Engineer: The target is a phage protein, or possibly one domain of it: MGLADRVLPEHIQRAGALEKQLREYMKNQKMLEQQSNRAMNNREVTAALELKELSNKQKEEAVAVEKELIEMYMQKQKKDKYIRDEEQKKVLEVANRLESLGGNPKVVEQIRKNA

The starting binder is a nanobody: QVQLVESGGGLVQAGGSLRLSCAASGRTFSIYAMGWYRQAPGKQRELVAAIFTTGLILYGDFVKGRFTISRGNAKNTVYLQMNSLSVEDTAVYYCAAIVSGLRAIRGILRGEVDYWGQGTQVTVSS

Folding the sequences together gives this model.
Amino acid sequence: MGLADRVLPEHIQRAGALEKQLREYMKNQKMLEQQSNRAMNNREVTAALELKELSNKQKEEAVAVEKELIEMYMQKQKKDKYIRDEEQKKVLEVANRLESLGGNPKVVEQIRKNA
Amino acid sequence: QVQLVESGGGLVQAGGSLRLSCAASGRTFSIYAMGWYRQAPGKQRELVAAIFTTGLILYGDFVKGRFTISRGNAKNTVYLQMNSLSVEDTAVYYCAAIVSGLRAIRGILRGEVDYWGQGTQVTVSS
Repeated sequence: MGLADRVLPEHIQRAGALEKQLREYMKNQKMLEQQSNRAMNNREVTAALELKELSNKQKEEAVAVEKELIEMYMQKQKKDKYIRDEEQKKVLEVANRLESLGGNPKVVEQIRKNA
Repeated sequence: QVQLVESGGGLVQAGGSLRLSCAASGRTFSIYAMGWYRQAPGKQRELVAAIFTTGLILYGDFVKGRFTISRGNAKNTVYLQMNSLSVEDTAVYYCAAIVSGLRAIRGILRGEVDYWGQGTQVTVSS
């Protein structure tokens, strides 16, 4: 990522699109379920069953999107943890080098505590 | 308002099995994603398993197929079947609930949920 041009990474833009799609699938599923219930109350059994099938398809799509979002968030968590661990290692190496060069013990201790 | 009550914990020998239950008061199943977390002494609480209102199931990496989460819709109860237990599984196990939706996905992954149970102790002896 360049300093002069800050754009959203593609995976963040895709997560936003998937979140919108999940909301739409869940909304559609709920609406179709309600329409199916109303058709059953009106004794329109064939229509109620068709509406229930459409509702179930929306739910299946919602599950697929939910799984992809979970995988994306889990990958981000693991990457963030790895980066934080590597940064801590580098900070501790700085403290060790400062100490070996005769650096102020209070400064060395502060760097290690802030790692 | 929701109350979560865990049960089924106890002492078990390594290699053994336990089944945890989490009873939820009220009408919790229709709108909540449910999860199990654990916390060993001196460690951070970690996700064991979750089941979303869509039916999607998620397990922590350390589970490696040994545990199974399920829900009993008629009883407002979530279960955790734990097989092949080892000493590293010793912890307090917590049931959790969070309102379904996009917030639930991140909330489950971060352990930021709406309701926690009081926990049940699981101790695995060698």

How does it sit?

Analyst: It lies against target helices. Numbered sequentially, without an antibody scheme, its CDR2 residues Phe52, Thr54, Leu56 and Leu58 cover the target's Val63, Glu66, Lys67 and Ile70. In CDR3, Leu102, Ile105, Arg106 and Leu109 reach target Glu19 and the helix face from Glu66 to Gln77. All structures and outcomes here are computed predictions, not measurements.

Engineer: Binder Ser100, in CDR3, grazes target Met26. Would you expect S100F to help engagement?

Analyst: No, it should hinder it. No reliable pose emerges, perhaps because the ring is too bulky here. The starting design remains the parent, the best so far, on which each round builds.

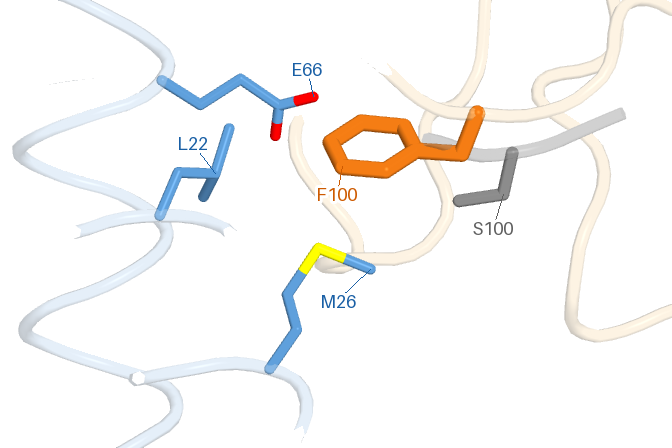
S100F near target Leu22, Met26 and Glu66, with the old side chain gray, the new one orange and target residues blue. The close-ups each come from a single predicted structure, whose polar contacts are dashed; the description keeps to bonds found in a majority of the models.

Engineer: Arg106 forms a salt bridge with target Glu19 and a hydrogen bond with Tyr73, while Leu109 rests on target Tyr73 and Met74. Do R106Y and L109Q favor or disfavor complex formation?

Analyst: They are predicted to disfavor it, leaving the pose uncertain. Losing either the charge pair or the hydrophobic packing could be responsible.

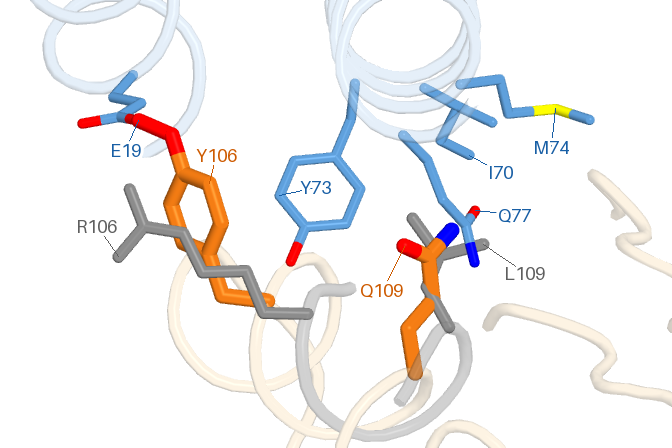
L109Q and R106Y with target Glu19, Tyr73, Met74 and Gln77.

Engineer: Leu56 lies across target Val63, Glu66, Lys67 and Ile70. Does L56R, with R106N at the salt bridge, bind more tightly?

Analyst: No, predicted binding is weaker, with no dependable pose. One substitution puts charge into a packing site and the other removes Glu19's partner, so either may hurt.

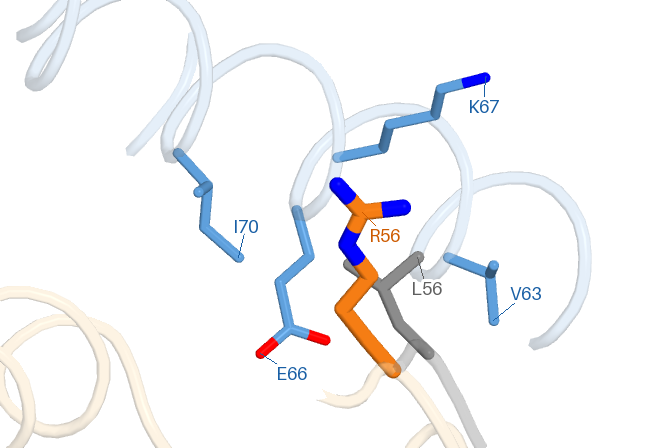
L56R with target Val63, Glu66, Lys67 and Ile70.

Engineer: Phe52 touches target Glu66 and Ile70, as Leu56 does. Can F52Y with L56E out-bind the parent?

Analyst: No, it is predicted to fall short. Its placement is unclear, but a glutamate beside target Glu66 would plausibly be repelled.

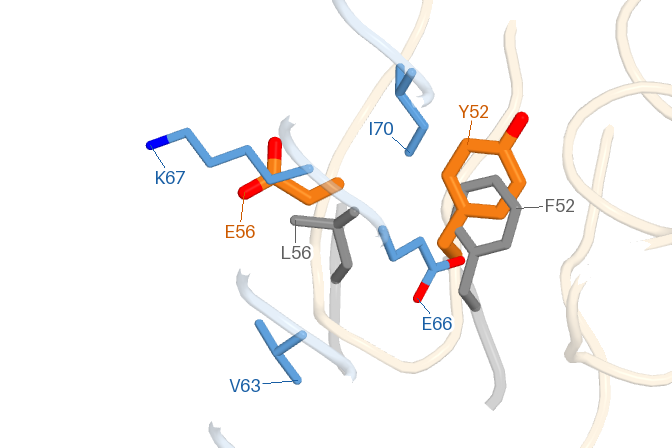
L56E and F52Y with target Val63, Glu66, Lys67 and Ile70.

Engineer: Thr54 touches target Val63 and hydrogen-bonds to Glu66. Your verdict on T54G: tighter, looser or the same?

Analyst: Looser, as modelled, and without a settled pose. Glycine removes the side chain and may make the loop too flexible.

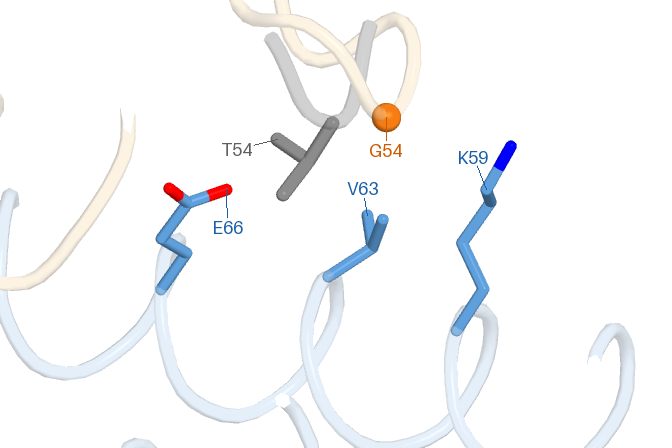
T54G with target Lys59, Val63 and Glu66.

Engineer: Ile31, in CDR1, has no lasting target contact, and Ser100 only brushes target Met26. Would I31N with S100D be preferred over the parent?

Analyst: Yes, it is predicted to bind better and becomes the parent. The contacts don't explain why: Asn31 makes no steady contact, Asp100 sits near the like-charged target Glu66, and binder Phe52 loses its contact with that glutamate.

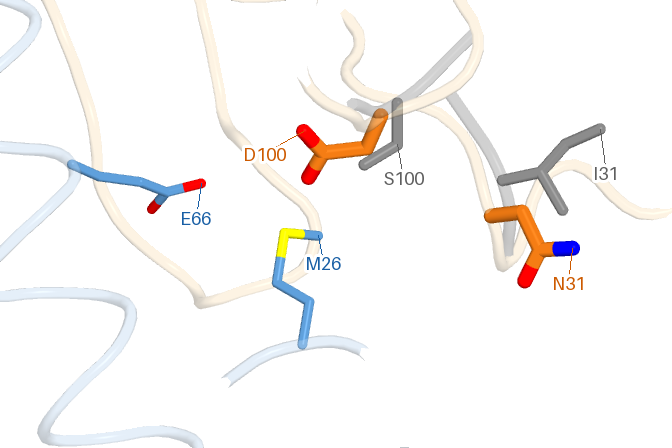
S100D and I31N with target Met26 and Glu66.

Engineer: Leu56 now touches target Glu66 and Lys67, and Ile105 nestles against target Glu66, Leu69, Ile70 and Tyr73. Should L56D with I105R help engagement?

Analyst: No, it should hinder it greatly, and no credible pose is found. Burying charges where hydrophobic side chains sat is probably costly.

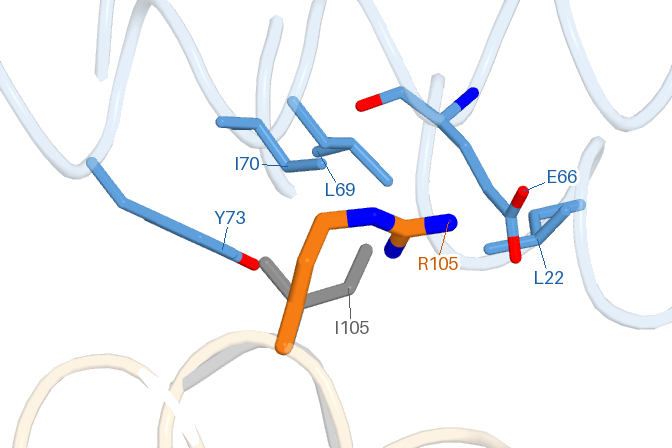
I105R laid onto the earlier design's pose, with target Glu66, Leu69, Ile70 and Tyr73.

Engineer: Thr54 still hydrogen-bonds to target Glu66, and Leu102 leans on target Glu19 and Arg23. Is complex formation favored or disfavored by T54A with L102P?

Analyst: Neither; it is predicted to be about the same, so the parent stays. Ala54 only skims the target, while Pro102 adds target Leu22. Binder Phe52 regains target Glu66, and binder Asp100 meets target Met26. These gains may offset the lost hydrogen bond, or that bond may matter little.

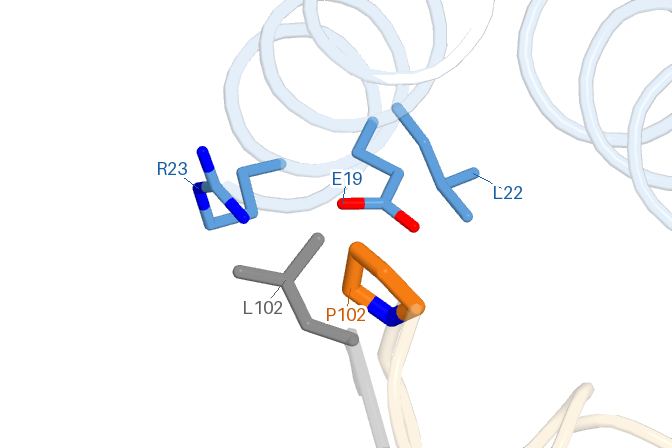
L102P with target Glu19, Leu22 and Arg23.

Engineer: Phe52 rests on target Ile70, and Leu102 on target Glu19 and Arg23. Does F52Y with L102R bind more tightly?

Analyst: No, predicted binding is essentially unchanged, and neither is kept. Tyr52 touches target Glu66 and Ile70, while Arg102 retains only target Arg23. Tyrosine seems tolerated, which points to L56E as the earlier problem, though the parent differed.

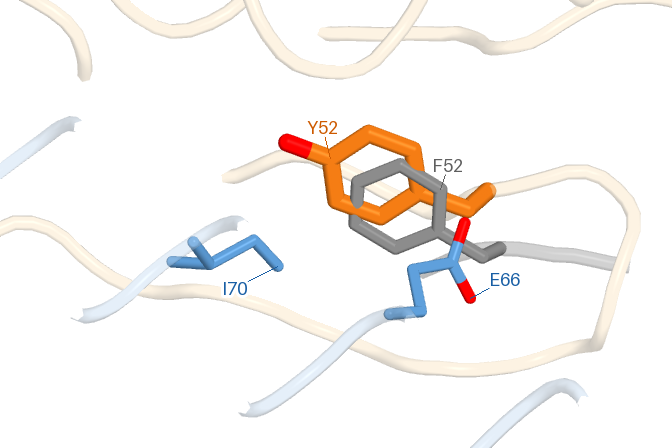
F52Y with target Glu66 and Ile70.

Engineer: F52R replaces the ring on target Ile70, and R106S the arginine on target Glu19 and Tyr73. Can this variant out-bind the parent?

Analyst: No, it falls far short in the prediction, with no trustworthy pose. It likely sacrifices both aromatic packing and the salt bridge.

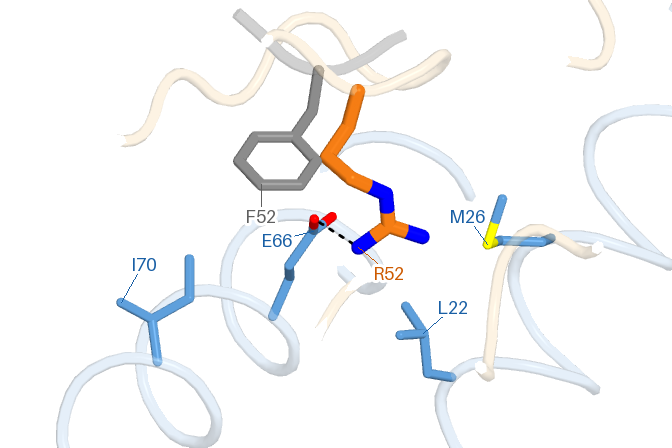
F52R with target Leu22, Met26, Glu66 and Ile70.

Engineer: T54S alters the hydrogen-bond partner of target Glu66, and R106T the salt-bridge partner of target Glu19. Tighter, looser or the same?

Analyst: Looser, by prediction. Ser54 keeps the hydrogen bond and Thr106 still touches target Tyr73, but the bridge to Glu19 is gone. That is the likely cost, despite a new bridge between binder Asp61 and target Lys78.

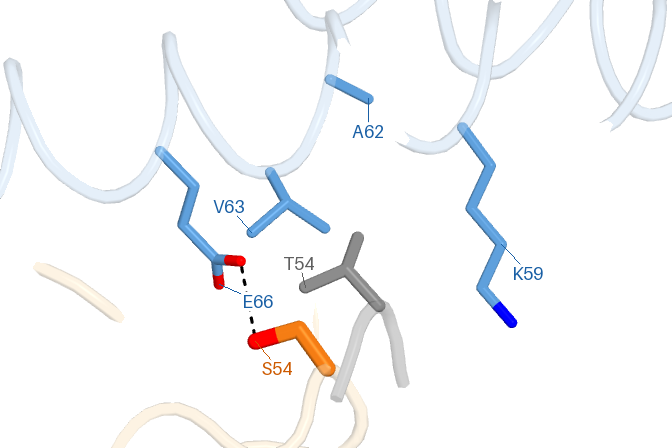
T54S with target Lys59, Ala62, Val63 and Glu66.

Engineer: Phe52 and Leu58 both contact target Ile70. Would F52N with L58W be preferred?

Analyst: No, the parent is expected to bind better. Asn52 hydrogen-bonds to target Glu66 and Trp58 spans target Ile70 and Met74, while binder Thr54 loses its packing against Glu66. The new contacts may not make up for the missing ring at 52.

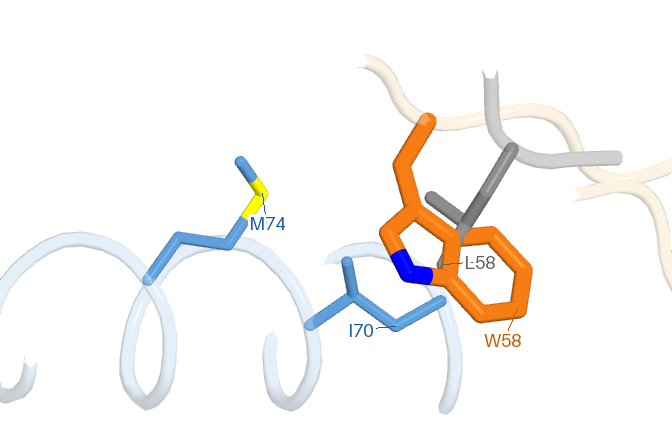
L58W with target Ile70 and Met74.

Engineer: Thr54 sits against target Glu66, and Leu109 against target Tyr73 and Met74. Would you expect T54Y with L109I to help?

Analyst: Yes, it should help, and both carry forward. Tyr54 trades Glu66 for target Met26, Gln29, Lys59, Ala62 and Val63, hydrogen-bonding to Gln29. Ile109 adds target Ile70 and a backbone hydrogen bond to Gln77, and binder Asp100 is no longer close to target Glu66. A ring bridging two helical stretches is a plausible reason, but neither substitution is isolated.

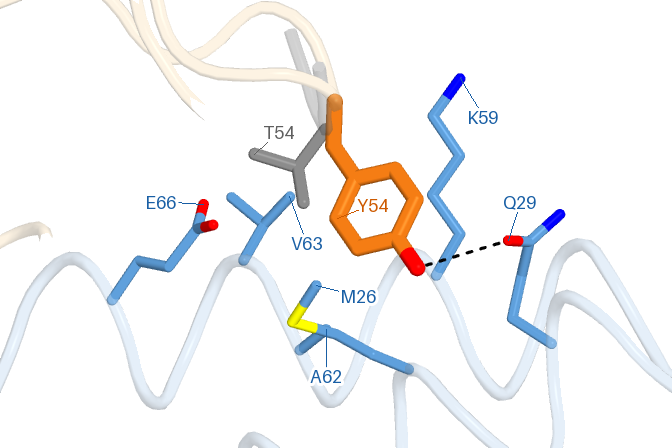
T54Y with target Met26, Gln29, Lys59, Ala62 and Val63.

Engineer: Y54D replaces that bridging ring, and I109T the side chain on target Ile70, Tyr73 and Met74. Is complex formation favored or disfavored?

Analyst: Strongly disfavored in the prediction, with the pose unresolved. Smaller, polar side chains probably cannot cover either patch.

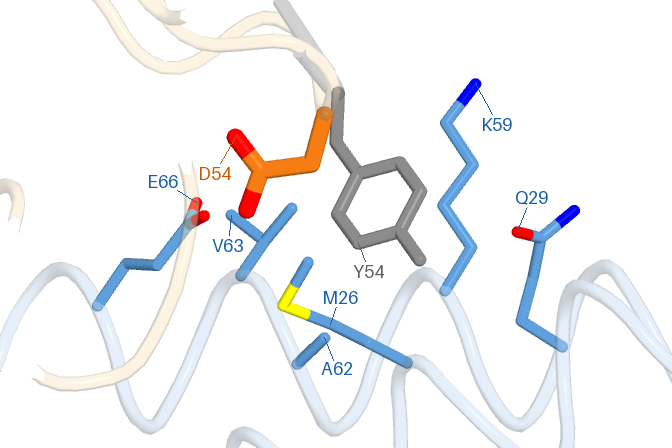
Y54D laid onto the earlier design's pose, with target Met26, Gln29, Lys59 and Val63.

Engineer: Tyr32, in CDR1, touches target Met26 and hydrogen-bonds to Glu66. Ile105 contacts target Glu66, Leu69 and Ile70. Does Y32R with I105L bind more tightly?

Analyst: No, computed binding is much weaker, with no convincing pose. The tyrosine may matter, or isoleucine's branching, or both.

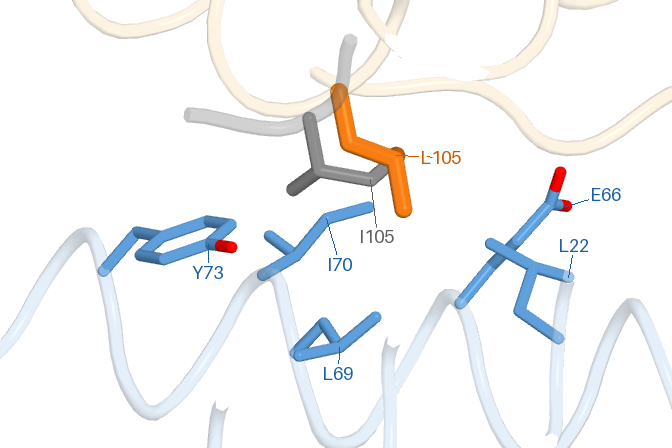
I105L with target Glu66, Leu69, Ile70 and Tyr73.

Engineer: Leu102 now touches only target Arg23. Can L102S out-bind the parent?

Analyst: Yes, it is predicted to, and it is kept. Ser102 fits against target Leu22 and Arg23 and hydrogen-bonds to Arg23, although binder Ile109 loses target Ile70. The new bond probably helps, since the leucine, proline and arginine variants show none there.

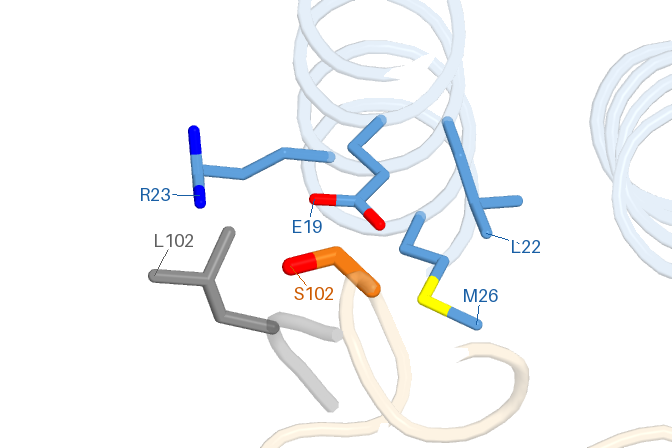
L102S with target Glu19, Leu22, Arg23 and Met26.

Engineer: Which design is best overall?

Analyst: The one carrying I31N, T54Y, S100D, L102S and L109I, which has a confidently modelled interface and is predicted to bind far better than the start: QVQLVESGGGLVQAGGSLRLSCAASGRTFSNYAMGWYRQAPGKQRELVAAIFTYGLILYGDFVKGRFTISRGNAKNTVYLQMNSLSVEDTAVYYCAAIVDGSRAIRGIIRGEVDYWGQGTQVTVSS

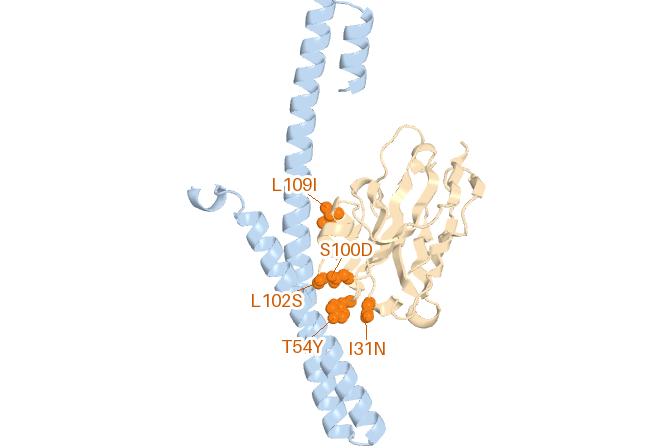
The whole final complex, target pale blue and binder pale orange, with side chains that differ from the start as orange spheres.

Engineer: What does this target want from a binder?

Analyst: The predictions favor hydrophobic cover along the target helix from Glu66 to Gln77, supplied by binder Leu56, Ile105 and Ile109. Around that, they favor Tyr54 reaching target Met26, Gln29 and Val63, a small, polar Ser102 against target Arg23, and a positive Arg106 paired with target Glu19. Binder position 52 appears to prefer an aromatic ring.

They argue against charge at binder positions 56 and 105, glycine or aspartate at 54, phenylalanine at 100, polar side chains at 109, and replacing Arg106 or possibly Tyr32. Most of these lessons come from paired substitutions, so they are less certain than those from S100F, T54G and L102S, which each appear alone.